# A Helical Minibinder on a TonB C-Terminal Domain: An Annotated Walk-Through

The surface covered here mixes greasy and charged chemistry: aromatic and aliphatic side chains, a proline, and several lysines, spread over strands and nearby loops. It belongs to the TonB C-terminal domain-containing protein from *Flavobacterium*.

Target sequence: MKRVLMLLMLVTYPAISQTMAQTDLSITKPDDERLYHTPEVDVKPELKNGMYTLSMFISKNFKMPDVQNKKVKLFVGFVVEPSGSITDIKFIYMTAKTIDESKPALSEEQKQYETDQLDTMKAESVRVLSQFTEVWKPAMKDGKAVRCQYNYPINFTLE

The binder is a 63-residue minibinder that meets this surface with two helices.

Starting binder sequence: NEHLKQYLGFMEEMMEDMLEEIAELKKSGDDEEKLRRLERAYESMKEMYKDVKEEYEREEAQQ

A model of the two together, with the target as the first chain:
Amino acid sequence: MKRVLMLLMLVTYPAISQTMAQTDLSITKPDDERLYHTPEVDVKPELKNGMYTLSMFISKNFKMPDVQNKKVKLFVGFVVEPSGSITDIKFIYMTAKTIDESKPALSEEQKQYETDQLDTMKAESVRVLSQFTEVWKPAMKDGKAVRCQYNYPINFTLE
Amino acid sequence: NEHLKQYLGFMEEMMEDMLEEIAELKKSGDDEEKLRRLERAYESMKEMYKDVKEEYEREEAQQ
């Protein structure tokens, strides 16, 4: 049985953190604790050694669930700190779709097991990222390094 | 440039999945909080897609 891990390496920014931050948090927080989003910054956060190092780390260290015949899409988020470390790692969103629909239907017990196994990927995505220690170039605003939300979508093919 | 194209394709698939789930939640009407969270996640993905697409188009124009 083969499992295929496919990771996408790009630096981008999600609107979801902007929506949460639009109301009160940006107004009341001290400058050193304020969380920025990419539309608010002058320079976006970047991984110093290239985004492929993140994708390779995830592919090497991610503990795959006991699930076959699924394509899984994960969306995780974290804060890139002025120091270049990451914090506040959170699961955001996941979908799973059957690859080959011609295979026999799973029993209800098998479906529940599959659901439980897929759910482990939520915590595992946080755990794997918590082990990643390579340094980021932080976001910059008005010449200062700032805390910036970074979201990262991950693609898994579980054959 | 090839991985940008692959990344755009993956993001398109993820956005399609999100829109399907949003439509299902709107029809059921049972979980407004989940719907709101998913709509925010979709907007996040859409903004990322726009950024990646612009980068891809810039690189294509240079080649």

On the first helix, the binder's Phe10 and Met14 lie against target residues including Lys73, Phe75 and Pro153, while its Glu13, Asp17 and Glu20 form salt bridges with the target's Lys71, Lys73 and Lys97. On the second helix, the binder's Met45 and Met48 cover the target's Phe75 and Pro153, and its Asp51 pairs with the target's Lys44.

Structures and outcomes alike are computed, not measured: each design is judged by how favorably a structure prediction model rates its interface. The reference is the best design so far, and a design replaces it only by outranking it.

## 1. p.Met14Tyr

This change is predicted to be harmful, and the reference stands. In the reference, the binder's Met14 packs against the target's Lys73, Leu74, Phe75 and Tyr93. With Tyr14 the model finds no placement it trusts, so the new contacts are unknown. One likely factor is the polar hydroxyl that tyrosine brings to a largely greasy contact.

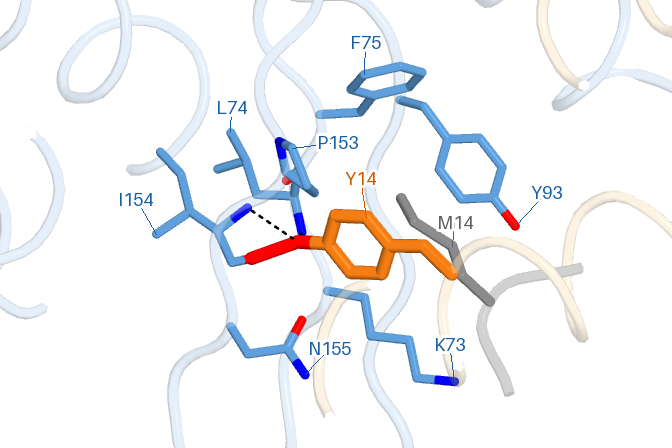
Close-up of p.Met14Tyr, with the old side chain in gray, the new one in orange and target residues including Lys73, Leu74, Phe75 and Tyr93 in blue. These views use one predicted model apiece and draw its polar contacts as dashes; the text counts only contacts that most of the models share.

## 2. p.Tyr7Lys and p.Glu47Arg

Together these changes underperform the reference in silico, so neither is kept. The binder's Tyr7, on helix 1, rests on the target's Leu8 and Pro153; its Glu47, on helix 2, only grazes a group that includes Tyr13 and Pro39. The variant's pose is too uncertain to show what replaces those contacts. Lysine gives up tyrosine's aromatic ring, which may matter beside Pro153, but the pair cannot be separated.

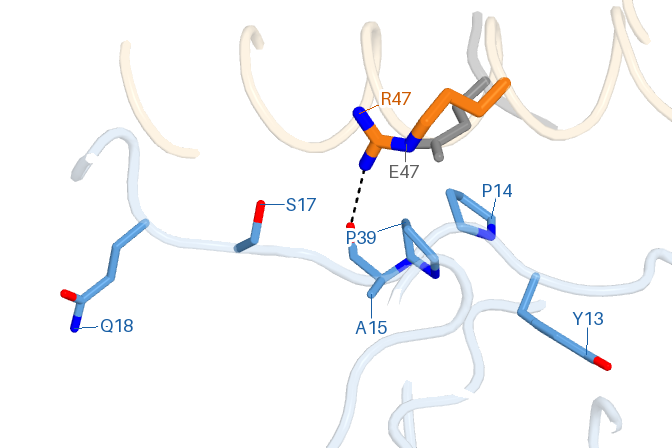
Close-up of p.Glu47Arg with the target's Tyr13, Pro14, Ala15, Ser17, Gln18 and Pro39.

## 3. p.Asp17Ser

A predicted loss follows, and Asp17 stays. This helix 1 residue forms salt bridges with the target's Lys73 and Lys97 and also packs on Thr95. Serine is neutral and cannot form those bridges, which probably explains the drop, although the variant has no reliable pose to confirm it.

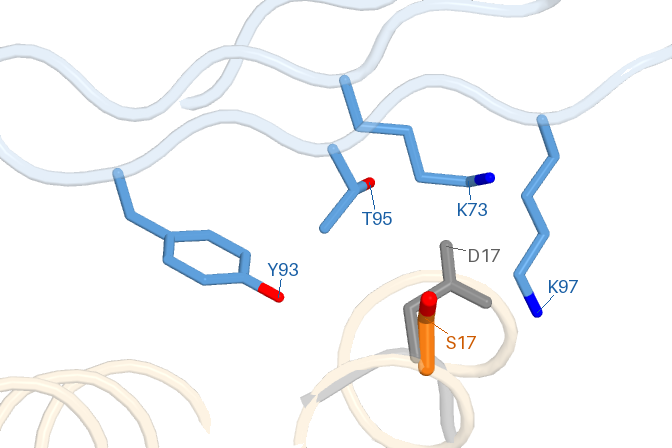
Close-up of p.Asp17Ser, laid onto the earlier design's pose, with the target's Lys73, Tyr93, Thr95 and Lys97.

## 4. p.Met14Phe

This design outperforms the reference in silico by a wide margin, and Phe14 is carried forward. The binder's Met14 already touched the target's Lys73, Leu74, Phe75 and Tyr93; Phe14 keeps all four and adds Thr95 and Pro153. A flat, greasy ring seems to suit this spot, whereas the hydroxyl-bearing ring of tyrosine did not.

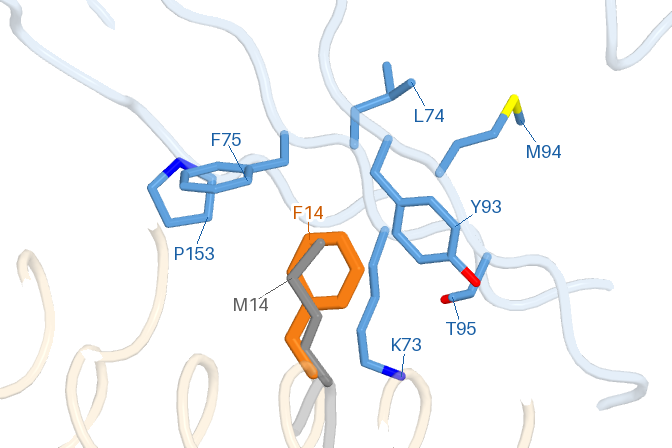
Close-up of p.Met14Phe with target residues including Lys73, Phe75, Tyr93, Thr95 and Pro153.

## 5. p.Met45Thr

The change is expected to hurt badly, so the reference keeps Met45. From helix 2, this methionine covers the target's Phe75 and Pro153. Threonine is shorter and more polar, and so probably a poorer partner for two greasy residues. The model offers no dependable pose for the variant.

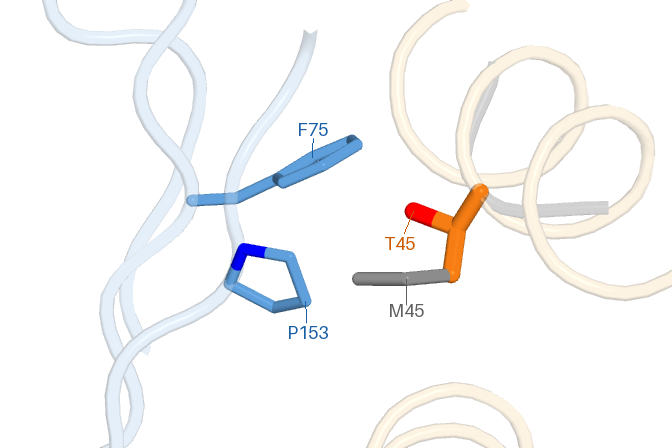
Close-up of p.Met45Thr, laid onto the earlier design's pose, with the target's Phe75 and Pro153.

## 6. p.Met11Trp and p.Met45Phe

The pair brings a large predicted loss, and both methionines remain. The binder's Met11 has no lasting contact with the target at this stage, while Met45 packs on the target's Phe75 and Pro153. Both replacements are greasy, so lost hydrophobicity is not an obvious cause. With the pose unresolved and the changes made together, the contacts do not say which one is at fault.

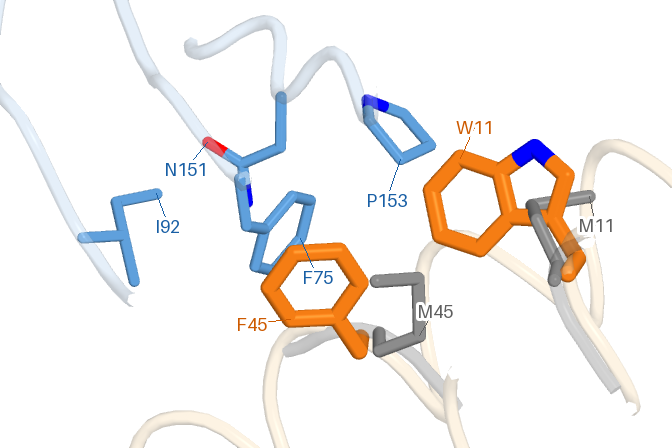
Close-up of p.Met45Phe and p.Met11Trp, laid onto the earlier design's pose, with the target's Phe75, Ile92, Asn151 and Pro153.

## 7. p.Ala41Arg

Arginine here is predicted to be very harmful, and the reference is unchanged. The binder's Ala41, on helix 2, lightly touches the target's Phe75, Ile92 and Tyr93. Arginine is much larger and carries a charge, so it may be hard to accommodate beside these greasy residues. Its own contacts cannot be read, because the model is unsure of the pose.

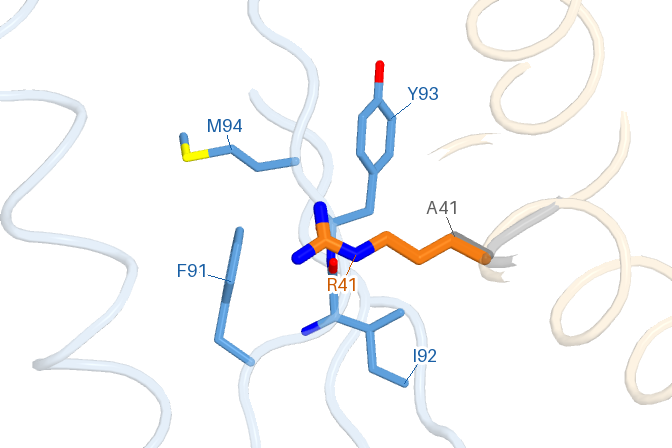
Close-up of p.Ala41Arg, laid onto the earlier design's pose, with the target's Phe91, Ile92, Tyr93 and Met94.

## 8. p.His3Asp and p.Phe10Arg

This design falls far behind the reference in silico, and neither change is adopted. The binder's His3 makes no steady contact with the target, but Phe10 packs on Lys73, Pro153, Ile154 and Asn155. Arginine swaps a greasy ring for a positive charge near the target's Lys73, a plausible source of trouble. The variant's pose is not trustworthy, and the share owed to p.His3Asp is unknown.

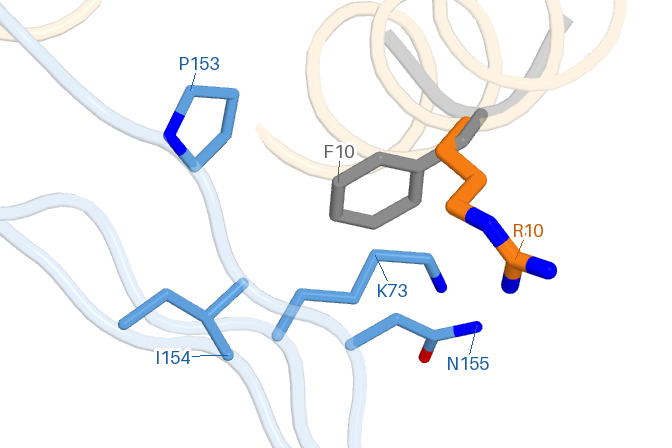
Close-up of p.Phe10Arg, laid onto the earlier design's pose, with the target's Lys73, Pro153, Ile154 and Asn155.

## 9. p.Tyr7Arg, p.Leu38Ala and p.Ser44Leu

The trio yields a large predicted gain, and all three changes join the reference. The binder shifts on the target. Tyr7 had packed on Pro153, while Arg7 merely brushes Tyr150; Ala38 still reaches Tyr93, as Leu38 did. Ser44 had touched Phe75 and hydrogen-bonded to Asn151, whereas Leu44 packs on Phe75 and Ile92. Elsewhere, the binder's Glu47 gains a hydrogen bond to the target's His37. The extra greasy surface of Leu44 may contribute, but no single change can be credited.

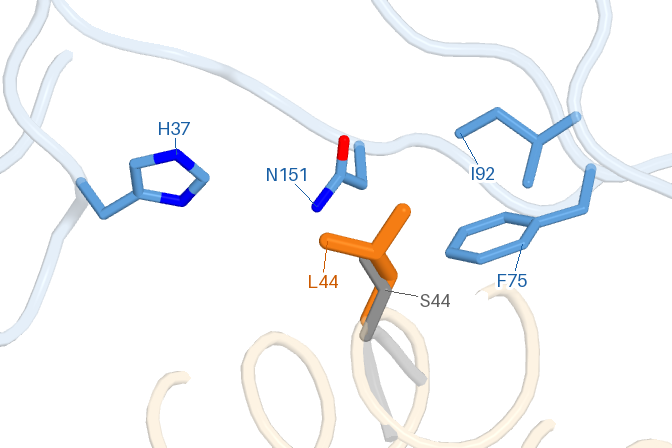
Close-up of p.Ser44Leu with the target's His37, Phe75, Ile92 and Asn151.

## 10. p.Phe14Tyr

The predicted loss is large, and Phe14 stays. In the reference it packs on the target's Lys73, Leu74, Phe75, Thr95 and Pro153. Tyrosine keeps the ring and adds only a hydroxyl, so that added polarity is the likely problem, as it seemed to be when tyrosine replaced methionine here. No confident arrangement emerges for the variant.

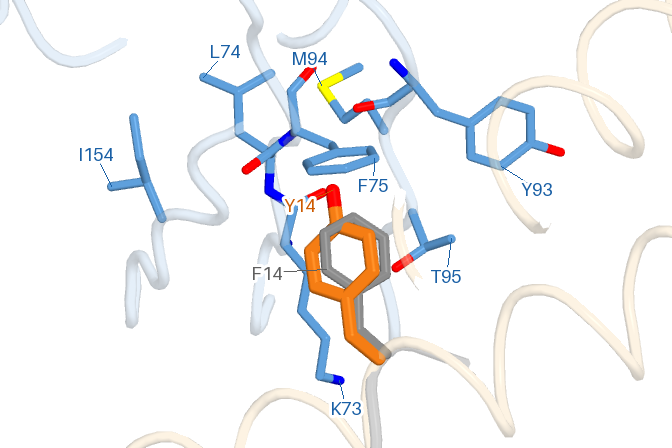
Close-up of p.Phe14Tyr, laid onto the earlier design's pose, with target residues including Lys73, Leu74, Phe75 and Thr95.

## 11. p.Phe14Ile

Isoleucine, too, is expected to hurt a great deal, leaving the reference as it was. The contacts at stake are again those of the binder's Phe14 with the target's Lys73, Leu74, Phe75, Thr95 and Pro153. Isoleucine is greasy but smaller and has no ring, so it probably fills less of this site. The model's placement is too uncertain to check.

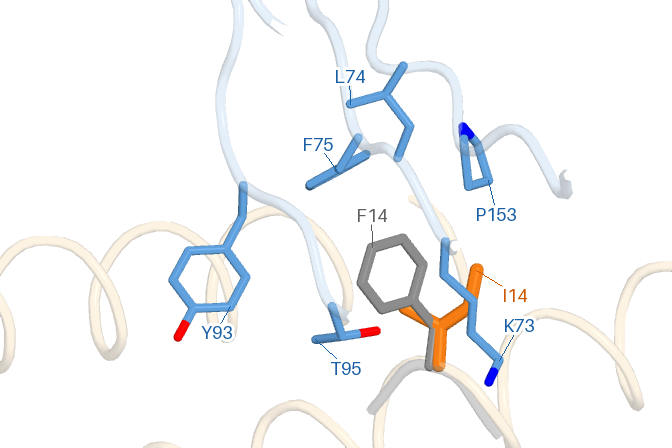
Close-up of p.Phe14Ile, laid onto the earlier design's pose, with target residues including Lys73, Leu74, Phe75, Thr95 and Pro153.

## 12. p.Arg37Trp, p.Ala38Ser and p.Leu44Val

As a set, these changes badly underperform the reference in silico, and none is kept. The binder moves: Trp37 packs on the target's Met20, where Arg37 had grazed Tyr93. Ser38 still meets Tyr93, and Val44 trades Ile92 for Ser17 and Asn151 while keeping Phe75. The cost appears on helix 1, where the binder's Phe10 loses Lys73, Met11 loses Pro153 and Phe14 loses Phe75. Those losses may outweigh the new contacts, but the three changes cannot be untangled.

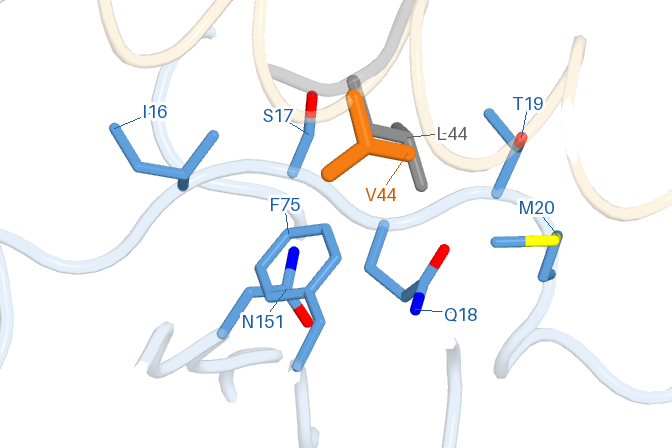
Close-up of p.Leu44Val, with the old binder laid onto the new pose, and target residues including Ser17, Met20, Phe75 and Asn151.

## 13. p.Phe14Ile and p.Glu54Asp

The double change is predicted to be highly damaging, so the reference persists. Phe14 holds the same greasy contacts as before, and the binder's Glu54, on helix 2, forms a salt bridge with the target's Lys44. Aspartate keeps the negative charge on a shorter side chain. Since isoleucine at position 14 was already very harmful alone, this result says little about position 54, and the pose is unresolved.

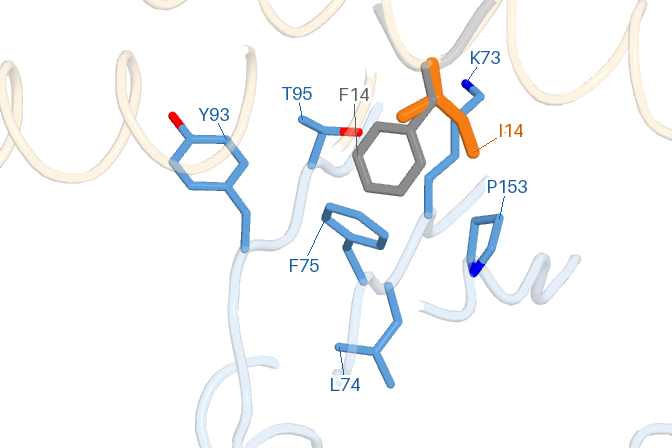
Close-up of p.Phe14Ile, laid onto the earlier design's pose, with target residues including Lys73, Leu74, Phe75, Thr95 and Pro153.

## 14. p.Phe10Ser, p.Ala38Phe and p.Ala41Glu

A steep predicted loss rules out this trio. The binder's Phe10 packs on the target's Lys73, Pro153, Ile154 and Asn155, while Ala38 and Ala41 both lie against Tyr93. Serine removes a large greasy ring, and the two alanines give way to bulkier side chains, one of them charged. Any of these could disturb the fit; without a confident pose, the blame cannot be divided.

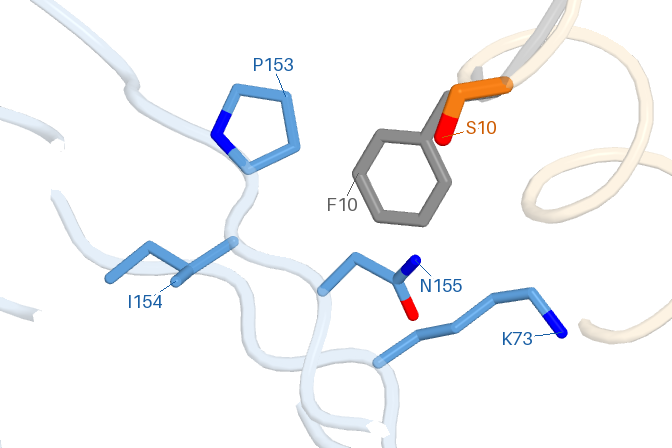
Close-up of p.Phe10Ser, laid onto the earlier design's pose, with the target's Lys73, Pro153, Ile154 and Asn155.

## 15. p.Glu13Lys and p.Glu47Lys

These two charge reversals are expected to do great harm, and both glutamates stay. The binder's Glu13 forms a salt bridge with the target's Lys71; Lys13 instead skims Lys73. Glu47 hydrogen-bonds to His37 and packs on Pro39, but Lys47 has no steady contact. The pose shifts, and Phe10 loses Lys73 and Ile154. Placing positive charge near the target's lysines is a likely handicap, though the pair hides each change's share.

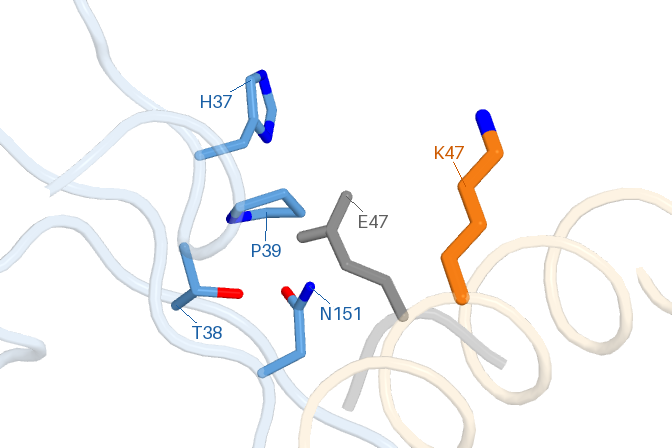
Close-up of p.Glu47Lys with the target's His37, Thr38, Pro39 and Asn151.

## 16. p.His3Phe and p.Met48Ser

The pair outperforms the reference in silico by a clear margin, and both changes are kept. The binder's His3 had no steady partner; Phe3 packs on the target's Met51 and Tyr52. Met48 had only skimmed Tyr150 and Asn151, while Ser48 hydrogen-bonds to the backbone of Asn151. The binder's Arg7 also gains Tyr152 and a hydrogen bond to the backbone of Pro153, though Glu47 no longer packs on His37. The added aromatic contact at position 3 may help, but the two changes were not tested apart.

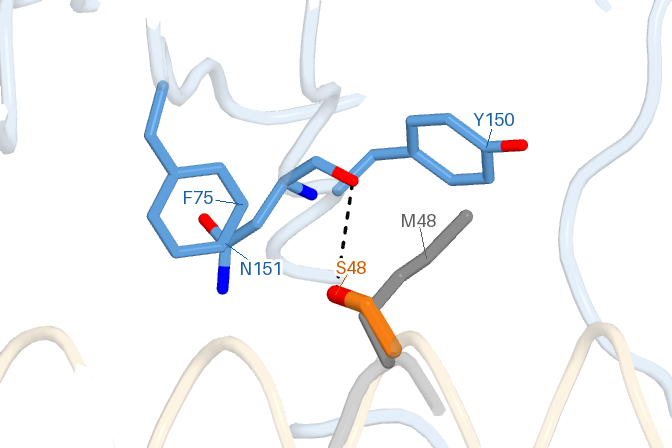
Close-up of p.Met48Ser with the target's Phe75, Tyr150 and Asn151.

## The overall best design

The last reference is the best overall, with a large predicted gain over the start. It carries p.His3Phe, p.Tyr7Arg, p.Met14Phe, p.Leu38Ala, p.Ser44Leu and p.Met48Ser.

Best binder sequence: NEFLKQRLGFMEEFMEDMLEEIAELKKSGDDEEKLRRAERAYELMKESYKDVKEEYEREEAQQ

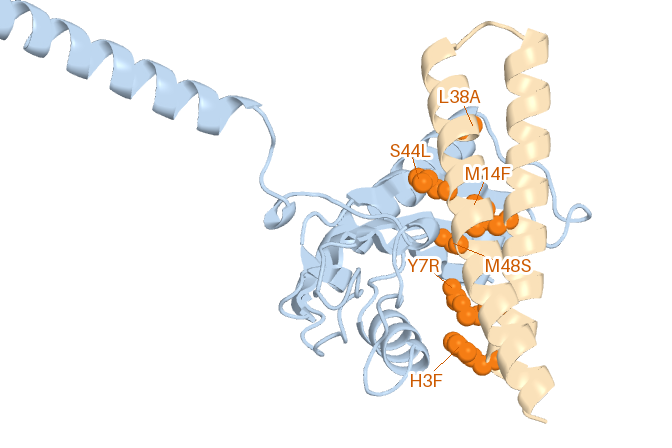
The whole final complex, with the target in pale blue, the binder in pale orange and the side chains that differ from the start as orange spheres.

## What this target wants from a binder

The clearest lesson is at binder position 14, facing the target's Lys73, Leu74, Phe75, Thr95 and Pro153. The predictions favor phenylalanine over methionine, tyrosine and isoleucine: a large ring without a hydroxyl. Position 45 favors methionine over threonine against the target's Phe75 and Pro153; phenylalanine there was tried only alongside another change.

Position 10 probably wants its greasy ring too, since both designs that replaced it with a polar or charged residue fared very badly, though each carried other changes. Near the target's Tyr93, position 41 favors small alanine over arginine. Alanine at 38 and leucine at 44 belong to a favored combination, but their separate worth is unproven.

Opposite the target's lysines, the predictions favor negative charge. Asp17 has the direct support of a single change; Glu13 is backed only by a paired one. Positive charge is not ruled out everywhere, because Arg7 sits in the best design. Phe3 and Ser48 are promising together, not proven apart.

For a new binder, then, the predictions favor keeping greasy side chains over Phe75 and Pro153, acidic ones by the lysines, and a small residue where helix 2 meets Tyr93. They advise against polar groups at position 14 and bulky charge at position 41.